Designing a minibinder for a Pontibacillus PilZ domain-containing protein

Target sequence: MYYKRNEPFRYTFGTPISGVIQKAESEKEPHTYEAKILDLSQHGAKIEVVHTEKWDSDTPVLIQFTLLEEEFVANGIVKWHKLLGSTHLYGLDLETSEEWRKSLINTLKQVARNNL

Starting binder: SEEERRLAFKVSRIGVAALFNPRAYRNFREDVRKLSAEELRMALRKVRRLRRLLEKGRVSYRSEEDRRRKARRLEEMERTVKEVLREKGQ

The two are predicted to dock like this:
Amino acid sequence: MYYKRNEPFRYTFGTPISGVIQKAESEKEPHTYEAKILDLSQHGAKIEVVHTEKWDSDTPVLIQFTLLEEEFVANGIVKWHKLLGSTHLYGLDLETSEEWRKSLINTLKQVARNNL
Amino acid sequence: SEEERRLAFKVSRIGVAALFNPRAYRNFREDVRKLSAEELRMALRKVRRLRRLLEKGRVSYRSEEDRRRKARRLEEMERTVKEVLREKGQ
């Protein structure tokens, strides 16, 4: 059962954390946007972005965020999108290494303990 | 401030894009030559930060080969930013 307790740990933030997102591939100078990260797991993120673009499924992205003063950088792809007024909600699949996932999980566990 | 935030976004975009995208990496020298001395100093700090993050496992990669490639890219990017700073009479 050991791996089941270490399988995708999803954390939903009480207050969304700030991050930065941009397209990974662009014809021109891509814009960089602030993002609010609603939840995180080893392989995914749910985020909100207020911007005038619309990123469809399979759009490659780069995301950066900080948890407990530790920065994380990953690429990913948009899996789904929903528009709520002027706010775009994106579900992302993140391309991660085992080392990155271990670091994220350890940090998220610390976040969870601090929020008791 | 807002201006510091805008500069940080600009610099972060160039550095992170070059790390993950081969086309952006090939253009890196030309992209940083367009930066002011202030922006270049910010770029240098960001590249050094990314190097440390990669060593700490905070930058994702697809394989050990990709990790070594990213490490090499970051070393070359740092050297490039220093060279451009020197060219501007830093």
């Amino acid at each position: 059962m050991y791996y089941k307790r270490n399988e995708p740990f999803r954390y939903t933030f009480g207050t969304p954390i700030s991050g930065v997102i941009q397209k990974a591939e662009s014809e021109k100078e891509p814009h960089t946007y602030e993002a609010k990260i609603l939840d995180l797991s080893q392989h995914g993120a749910k985020i909100e972005v207020v911007h005038t673009e619309k990123w469809d499924s399979d759009t490659p992205v780069l995301i950066q965020f900080t948890l407990l003063e530790e920065e994380f950088v990953a690429n990913g792809i948009v899996k789904w999108h929903k528009l709520l007024g002027s706010t775009h909600l994106y579900g992302l699949d993140l391309e991660t290494s085992e080392e990155w996932r271990k670091s994220l999980i350890n940090t998220l566990k610390q976040v969870a303990r601090n929020n008791l | 401030s807002e201006e510091e935030r805008r500069l940080a976004f600009k610099v972060s975009r160039i550095g992170v894009a070059a790390l993950f995208n081969p086309r952006a990496y090939r253009n890196f020298r030309e992209d940083v030559r367009k930066l002011s001395a202030e922006e270049l100093r910010m770029a240098l700090r960001k590249v050094r930060r990314l190097r440390r993050l990669l060593e700490k496992g905070r930058v994702s990669y697809r394989s050990e080969e990709d990790r070594r490639r990213k490490a090499r890219r970051l070393e070359e990017m740092e050297r490039t930013v220093k060279e451009v700073l020197r060219e501007k009479g830093q």

The site spans the target's strands and neighboring loops, plus a helix carrying Trp100. It offers nonpolar surface at target Leu62, Val73 and Ala74, and negative charge at target Glu70, Glu71, Glu95 and Glu99. Below, residues not marked as the target's belong to the binder. All structures and outcomes are computed, with nothing measured in a lab.

1. Loop residue Arg58 forms a salt bridge with target Glu70 and contacts target Phe72, Val73, Trp100 and Ser103. Does lysine in its place improve predicted binding? Result: No, it makes it far worse. Lysine keeps the charge and the same partners, so the contacts do not explain the loss.

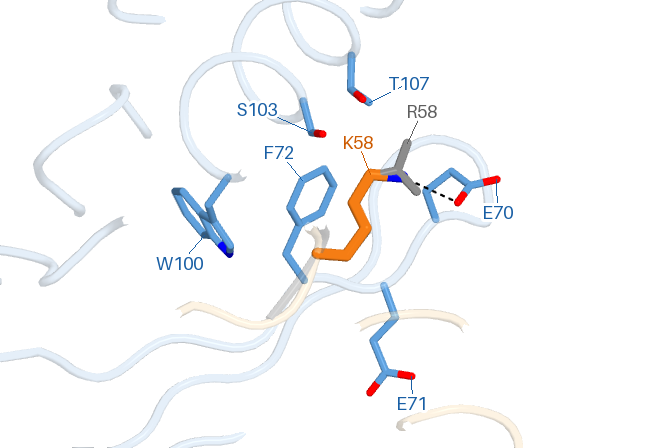
Lysine (orange) in place of Arg58 (gray), with target Glu70, Phe72 and Trp100 (blue). These views use one predicted model apiece and draw its polar contacts as dashes; some don't hold up in repeat predictions, and the text doesn't count them.

2. Loop residue Asn21 hydrogen-bonds to the backbone of target Ala24. Does glutamine in its place weaken or strengthen the modelled association? Result: It does neither. The longer amide rests against that alanine, perhaps offsetting the lost bond.

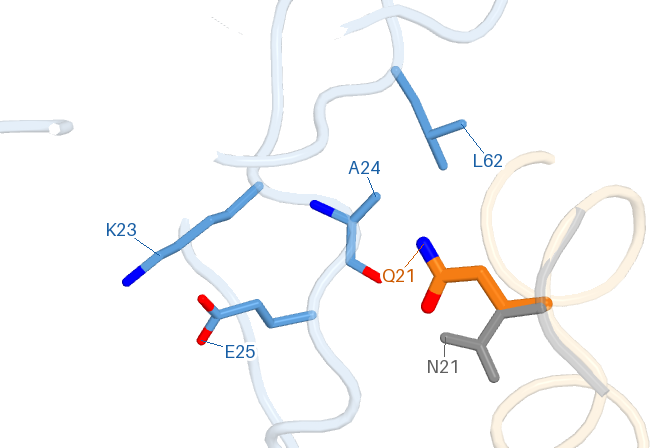
Glutamine in place of Asn21, with target Ala24 and Glu25.

3. Arg49, in helix 3, pairs with target Glu71. Loop residue Ser60 touches target Ala74 and Trp100 and bonds to the backbones of target Val73 and Glu95. Rank glutamine in place of Arg49 plus alanine in place of Ser60 against the starting design: which is predicted to bind more strongly? Result: Neither; they look equivalent. Glutamine trades the salt bridge for a hydrogen bond, and alanine keeps all but the bond to target Glu95, which may suffice.

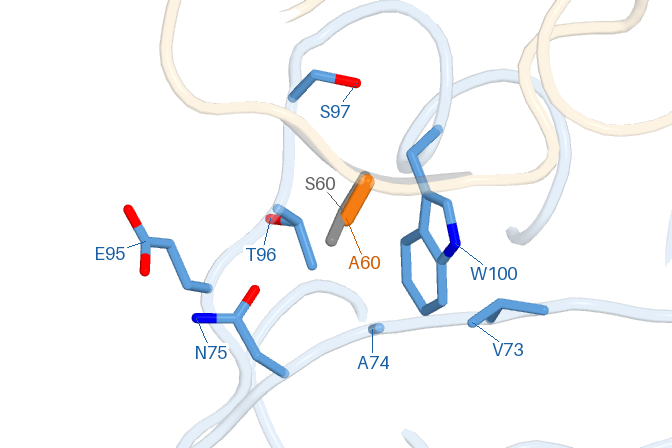
Alanine in place of Ser60, with target Val73, Glu95 and Trp100.

4. Arg13, in helix 1, lies against target Gln22 and Pro30. In predicted binding, is lysine in its place an improvement or a regression? Result: A large regression. Lysine bonds to the backbone of target Pro30 but leaves target Gln22. Arg5 also loses target Glu34 and Val16 loses target Leu62, suggesting that the helix sits less well.

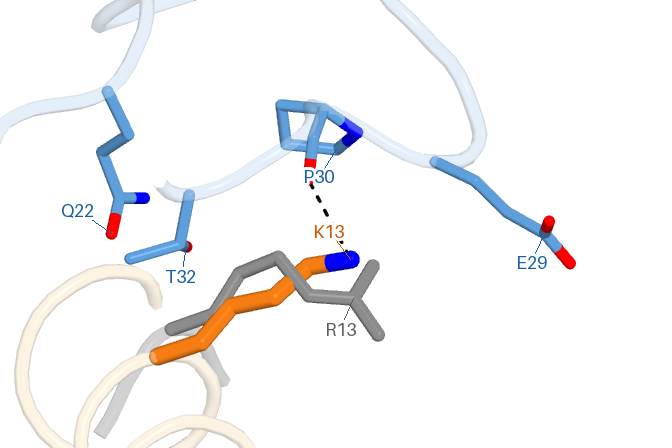
Lysine in place of Arg13, with target Gln22 and Pro30.

5. Phe9, in helix 1, touches target Val20 and Glu34, while Ser60 has the contacts given in step 3. Does arginine in place of Phe9, with alanine in place of Ser60, improve predicted binding? Result: Yes, and both changes carry forward. Arg9 only grazes target Thr32, while Ala60 retains target Val73, Ala74 and Trp100. The contacts offer no clear reason, and neither change is tested alone.

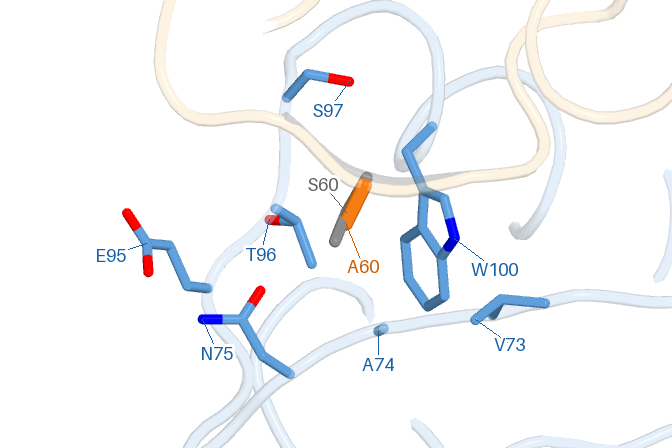
Alanine in place of Ser60, with target Val73, Ala74 and Trp100.

6. Leu50, in helix 3, just brushes target Val73, and Ala60 nestles against target Ala74 and Trp100. Does isoleucine in place of Leu50, with tyrosine in place of Ala60, weaken or strengthen the modelled association? Result: It weakens it greatly. No reliable bound arrangement emerges. Tyrosine may be too bulky here, but isoleucine could also contribute.

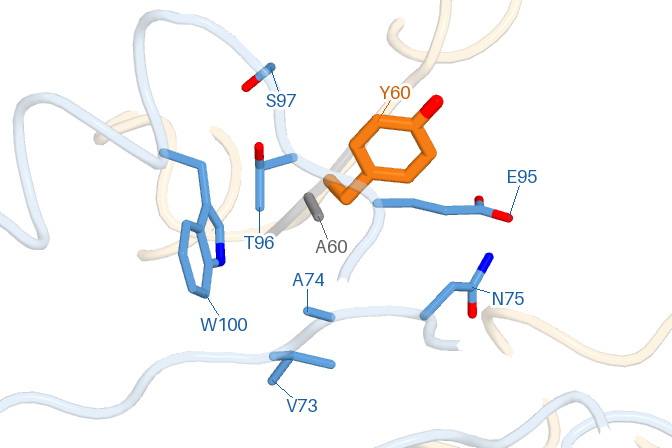
Tyrosine in place of Ala60, with target Ala74 and Trp100.

7. Phe20, in helix 1, covers target Leu62, Val73, Ala74 and Asn75. Rank tyrosine in its place against the best design so far: which is predicted to bind more strongly? Result: Neither. Tyrosine covers the same patch and adds a hydrogen bond to the backbone of target Val73, perhaps only repaying the cost of taking its hydroxyl out of water.

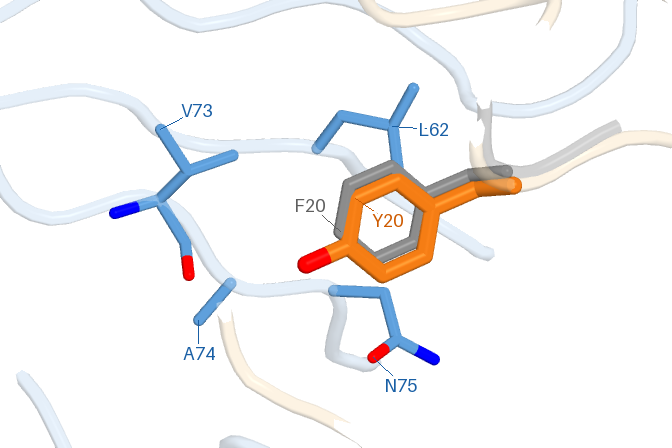
Tyrosine in place of Phe20, with target Leu62 and Val73.

8. Arg13 now touches target Gln22, Pro30 and Thr32, hydrogen-bonding to the first two. In predicted binding, is alanine in its place an improvement or a regression? Result: An improvement, and it carries forward. Alanine keeps the bond from its own backbone to target Gln22 and still meets target Pro30. It may supply the useful contacts without the cost of immobilizing a long side chain.

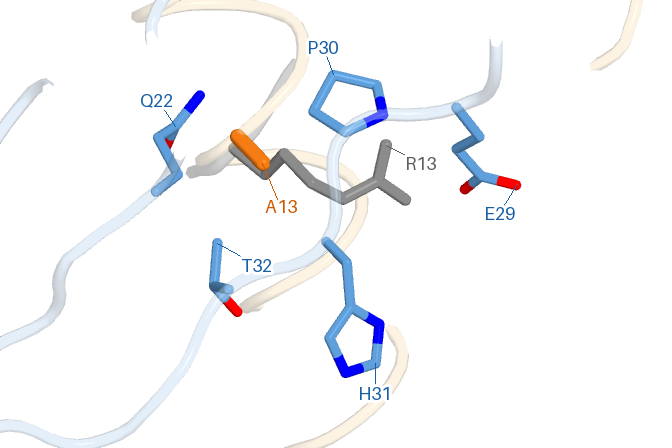
Alanine in place of Arg13, with target Gln22, Pro30 and Thr32.

9. Lys10, in helix 1, leans on target Glu29, and Phe20 on the patch around target Val73. Does arginine in place of Lys10, with tyrosine in place of Phe20, improve predicted binding? Result: No, it is roughly neutral. The ring keeps its partners, and arginine adds a salt bridge to target Glu29, possibly too exposed to matter.

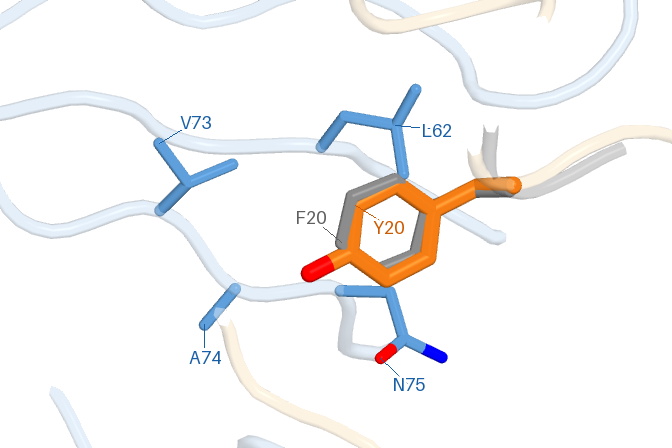
Tyrosine in place of Phe20, with target Val73 and Asn75.

10. Phe20 still covers that patch. Does tyrosine in its place, now alone in the Ala13 design, weaken or strengthen the modelled association? Result: It does neither. The contacts are unchanged, suggesting that the shared aromatic ring is what counts.

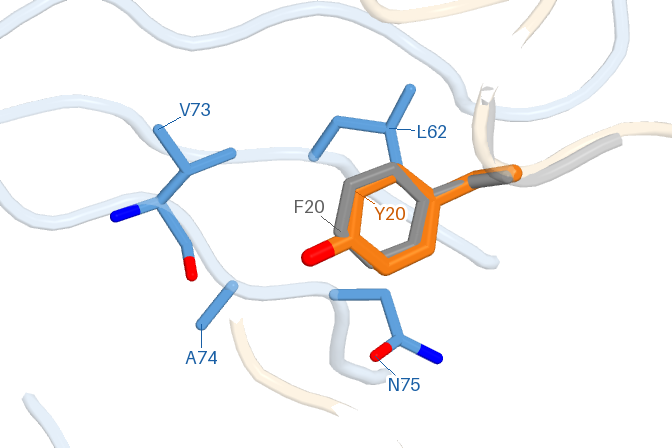
Tyrosine in place of Phe20, with target Leu62 and Ala74.

11. Leu53, in helix 3, rests on target Glu71. Rank aspartate in its place against the best design so far: which is predicted to bind more strongly? Result: The design with leucine. Aspartate puts a negative charge beside that glutamate, and repulsion probably outweighs a new backbone hydrogen bond from Lys56 to target Ser103.

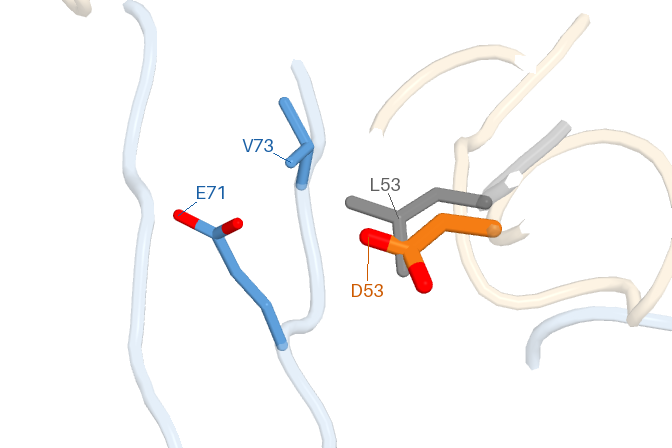
Aspartate in place of Leu53, with target Glu71 and Val73.

12. Arg67, in helix 4, has no lasting target contact. In predicted binding, is lysine in its place an improvement or a regression? Result: Neither; it performs on par. Lysine pairs with target Glu99, and Arg9 reaches target Val20, but these contacts may be too peripheral to help.

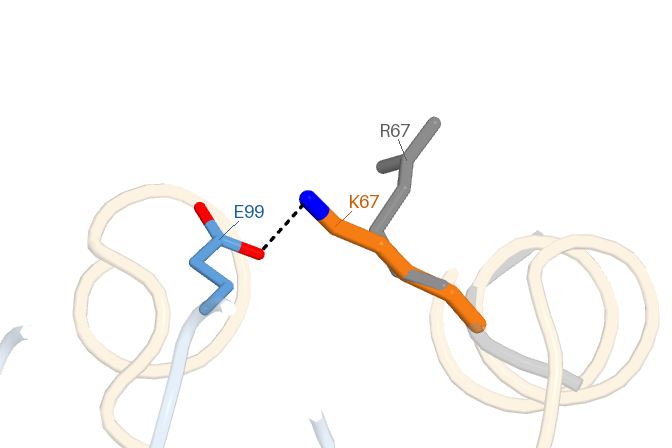
Lysine in place of Arg67, with target Glu99.

13. Asp31, in helix 2, also lacks a consistent target partner. Does tryptophan in its place improve predicted binding? Result: No, it is roughly neutral. Tryptophan lies along target Lys28, Glu29 and Pro30, while Ile14 gains target Pro30 and Val16 gains target Val73. Covering a largely polar stretch may earn little.

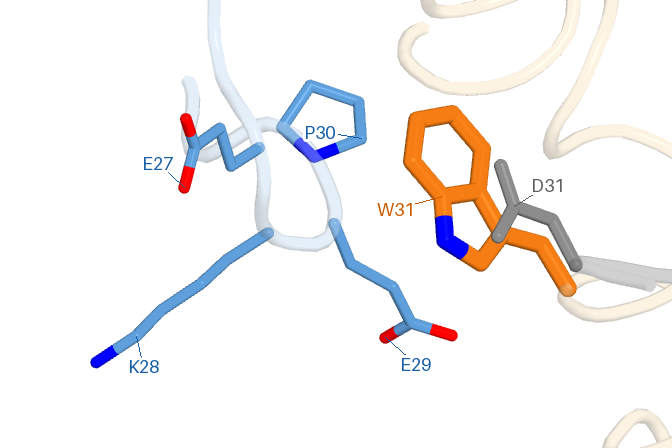
Tryptophan in place of Asp31, with target Lys28, Glu29 and Pro30.

14. Asn21 bonds to target Ala24, and Asp31 remains unengaged. Does glutamine in place of Asn21, with tryptophan in place of Asp31, weaken or strengthen the modelled association? Result: It does neither. Glutamine keeps the bond, the contacts from step 13 return, and Arg23 pairs with target Glu27. Extra contact along this stretch again seems to count for little.

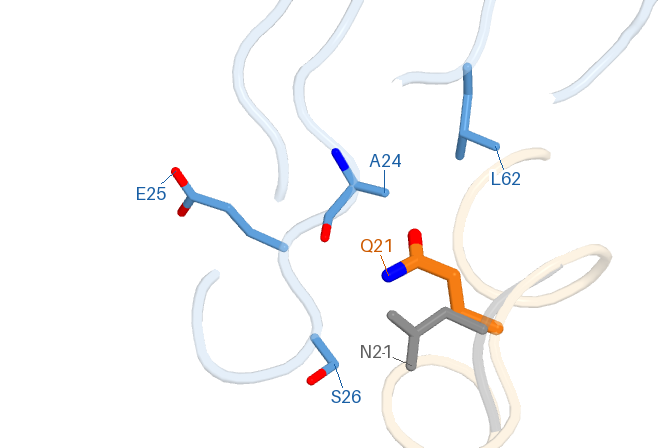
Glutamine in place of Asn21, with target Ala24, Glu25 and Ser26.

15. Ala60 bonds backbone to backbone with target Val73 and touches target Ala74 and Trp100. Rank aspartate in its place against the best design so far: which is predicted to bind more strongly? Result: The design with alanine, by far. Aspartate reaches target Thr96 and Ser97 but loses target Trp100, and Arg62 no longer lies against target Glu95. A carboxylate is probably costly in this partly nonpolar spot flanked by acids.

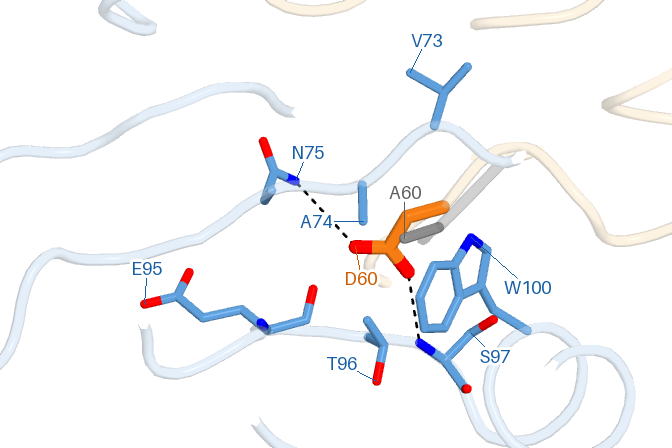
Aspartate in place of Ala60, with target Thr96, Ser97 and Trp100.

16. Val16, in helix 1, touches target Leu62 and Gln64, while Lys46, in helix 3, bonds to target Gln64 and Glu71. In predicted binding, is glutamine in place of Val16, with methionine in place of Lys46, an improvement or a regression? Result: A regression. Glutamine shifts to target Val73, methionine disengages, and Ser12 loses its hydrogen bond to target Gln64. Disrupting this cluster is the likely cause, though either change could be responsible.

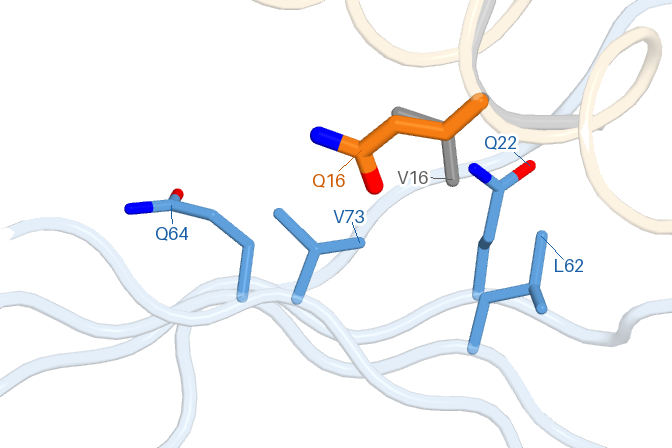
Glutamine in place of Val16, with target Leu62, Gln64 and Val73.

17. Ala13 meets target Gln22 and Pro30, and Arg49 pairs with target Glu71. Does leucine in place of Ala13, with histidine in place of Arg49, improve predicted binding? Result: No, it makes it far worse. Leucine touches target Gln22, Pro30 and Thr32 but lacks the backbone bond, histidine makes a hydrogen bond instead of a salt bridge, and Val59 leaves target Val73. Since step 3 tolerates losing that bridge, leucine is the likelier cause, though it is not isolated.

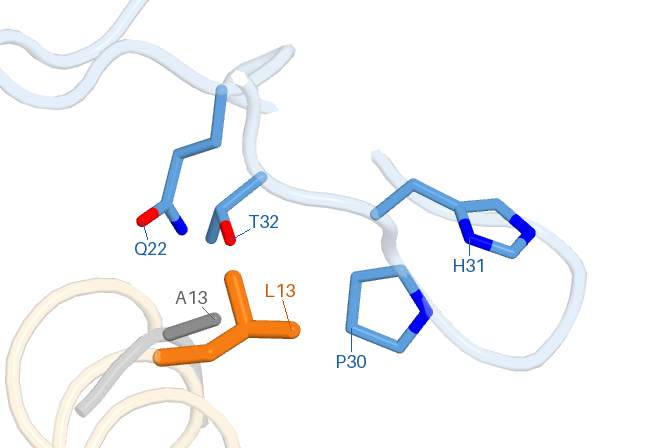
Leucine in place of Ala13, with target Gln22, Pro30 and Thr32.

The best design overall comes from step 8, with arginine in place of Phe9 and alanine in place of both Arg13 and Ser60. Its interface is modelled with confidence, and it is predicted to bind far better than the start.

Final binder: SEEERRLARKVSAIGVAALFNPRAYRNFREDVRKLSAEELRMALRKVRRLRRLLEKGRVAYRSEEDRRRKARRLEEMERTVKEVLREKGQ

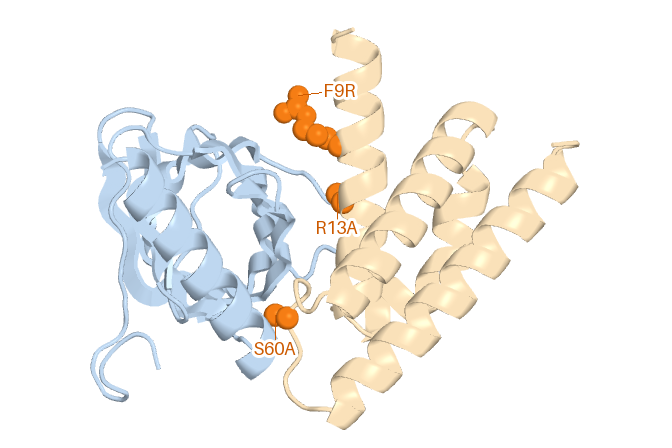
The final complex, with the target pale blue, the binder pale orange and the changed side chains as orange spheres.

The predictions favor a binder whose loop, from Arg58 to Arg62, pairs its backbone with target Val73. They prefer arginine over lysine at position 58 and a small, uncharged residue at 60, beside target Trp100. Along helix 1, they favor alanine at 13 and accept phenylalanine or tyrosine at 20. They also support keeping Ser12, Val16 and Lys46 around target Gln64, and leucine at 53 against target Glu71. Arg9 is supported only in company with Ala60.

The predictions argue against negative charge at 53 or 60, against lysine at 13 and, less certainly, against leucine at 13 or a bulky ring at 60. Extra salt bridges at the rim and added packing along target Lys28 to Pro30 bring no predicted gain.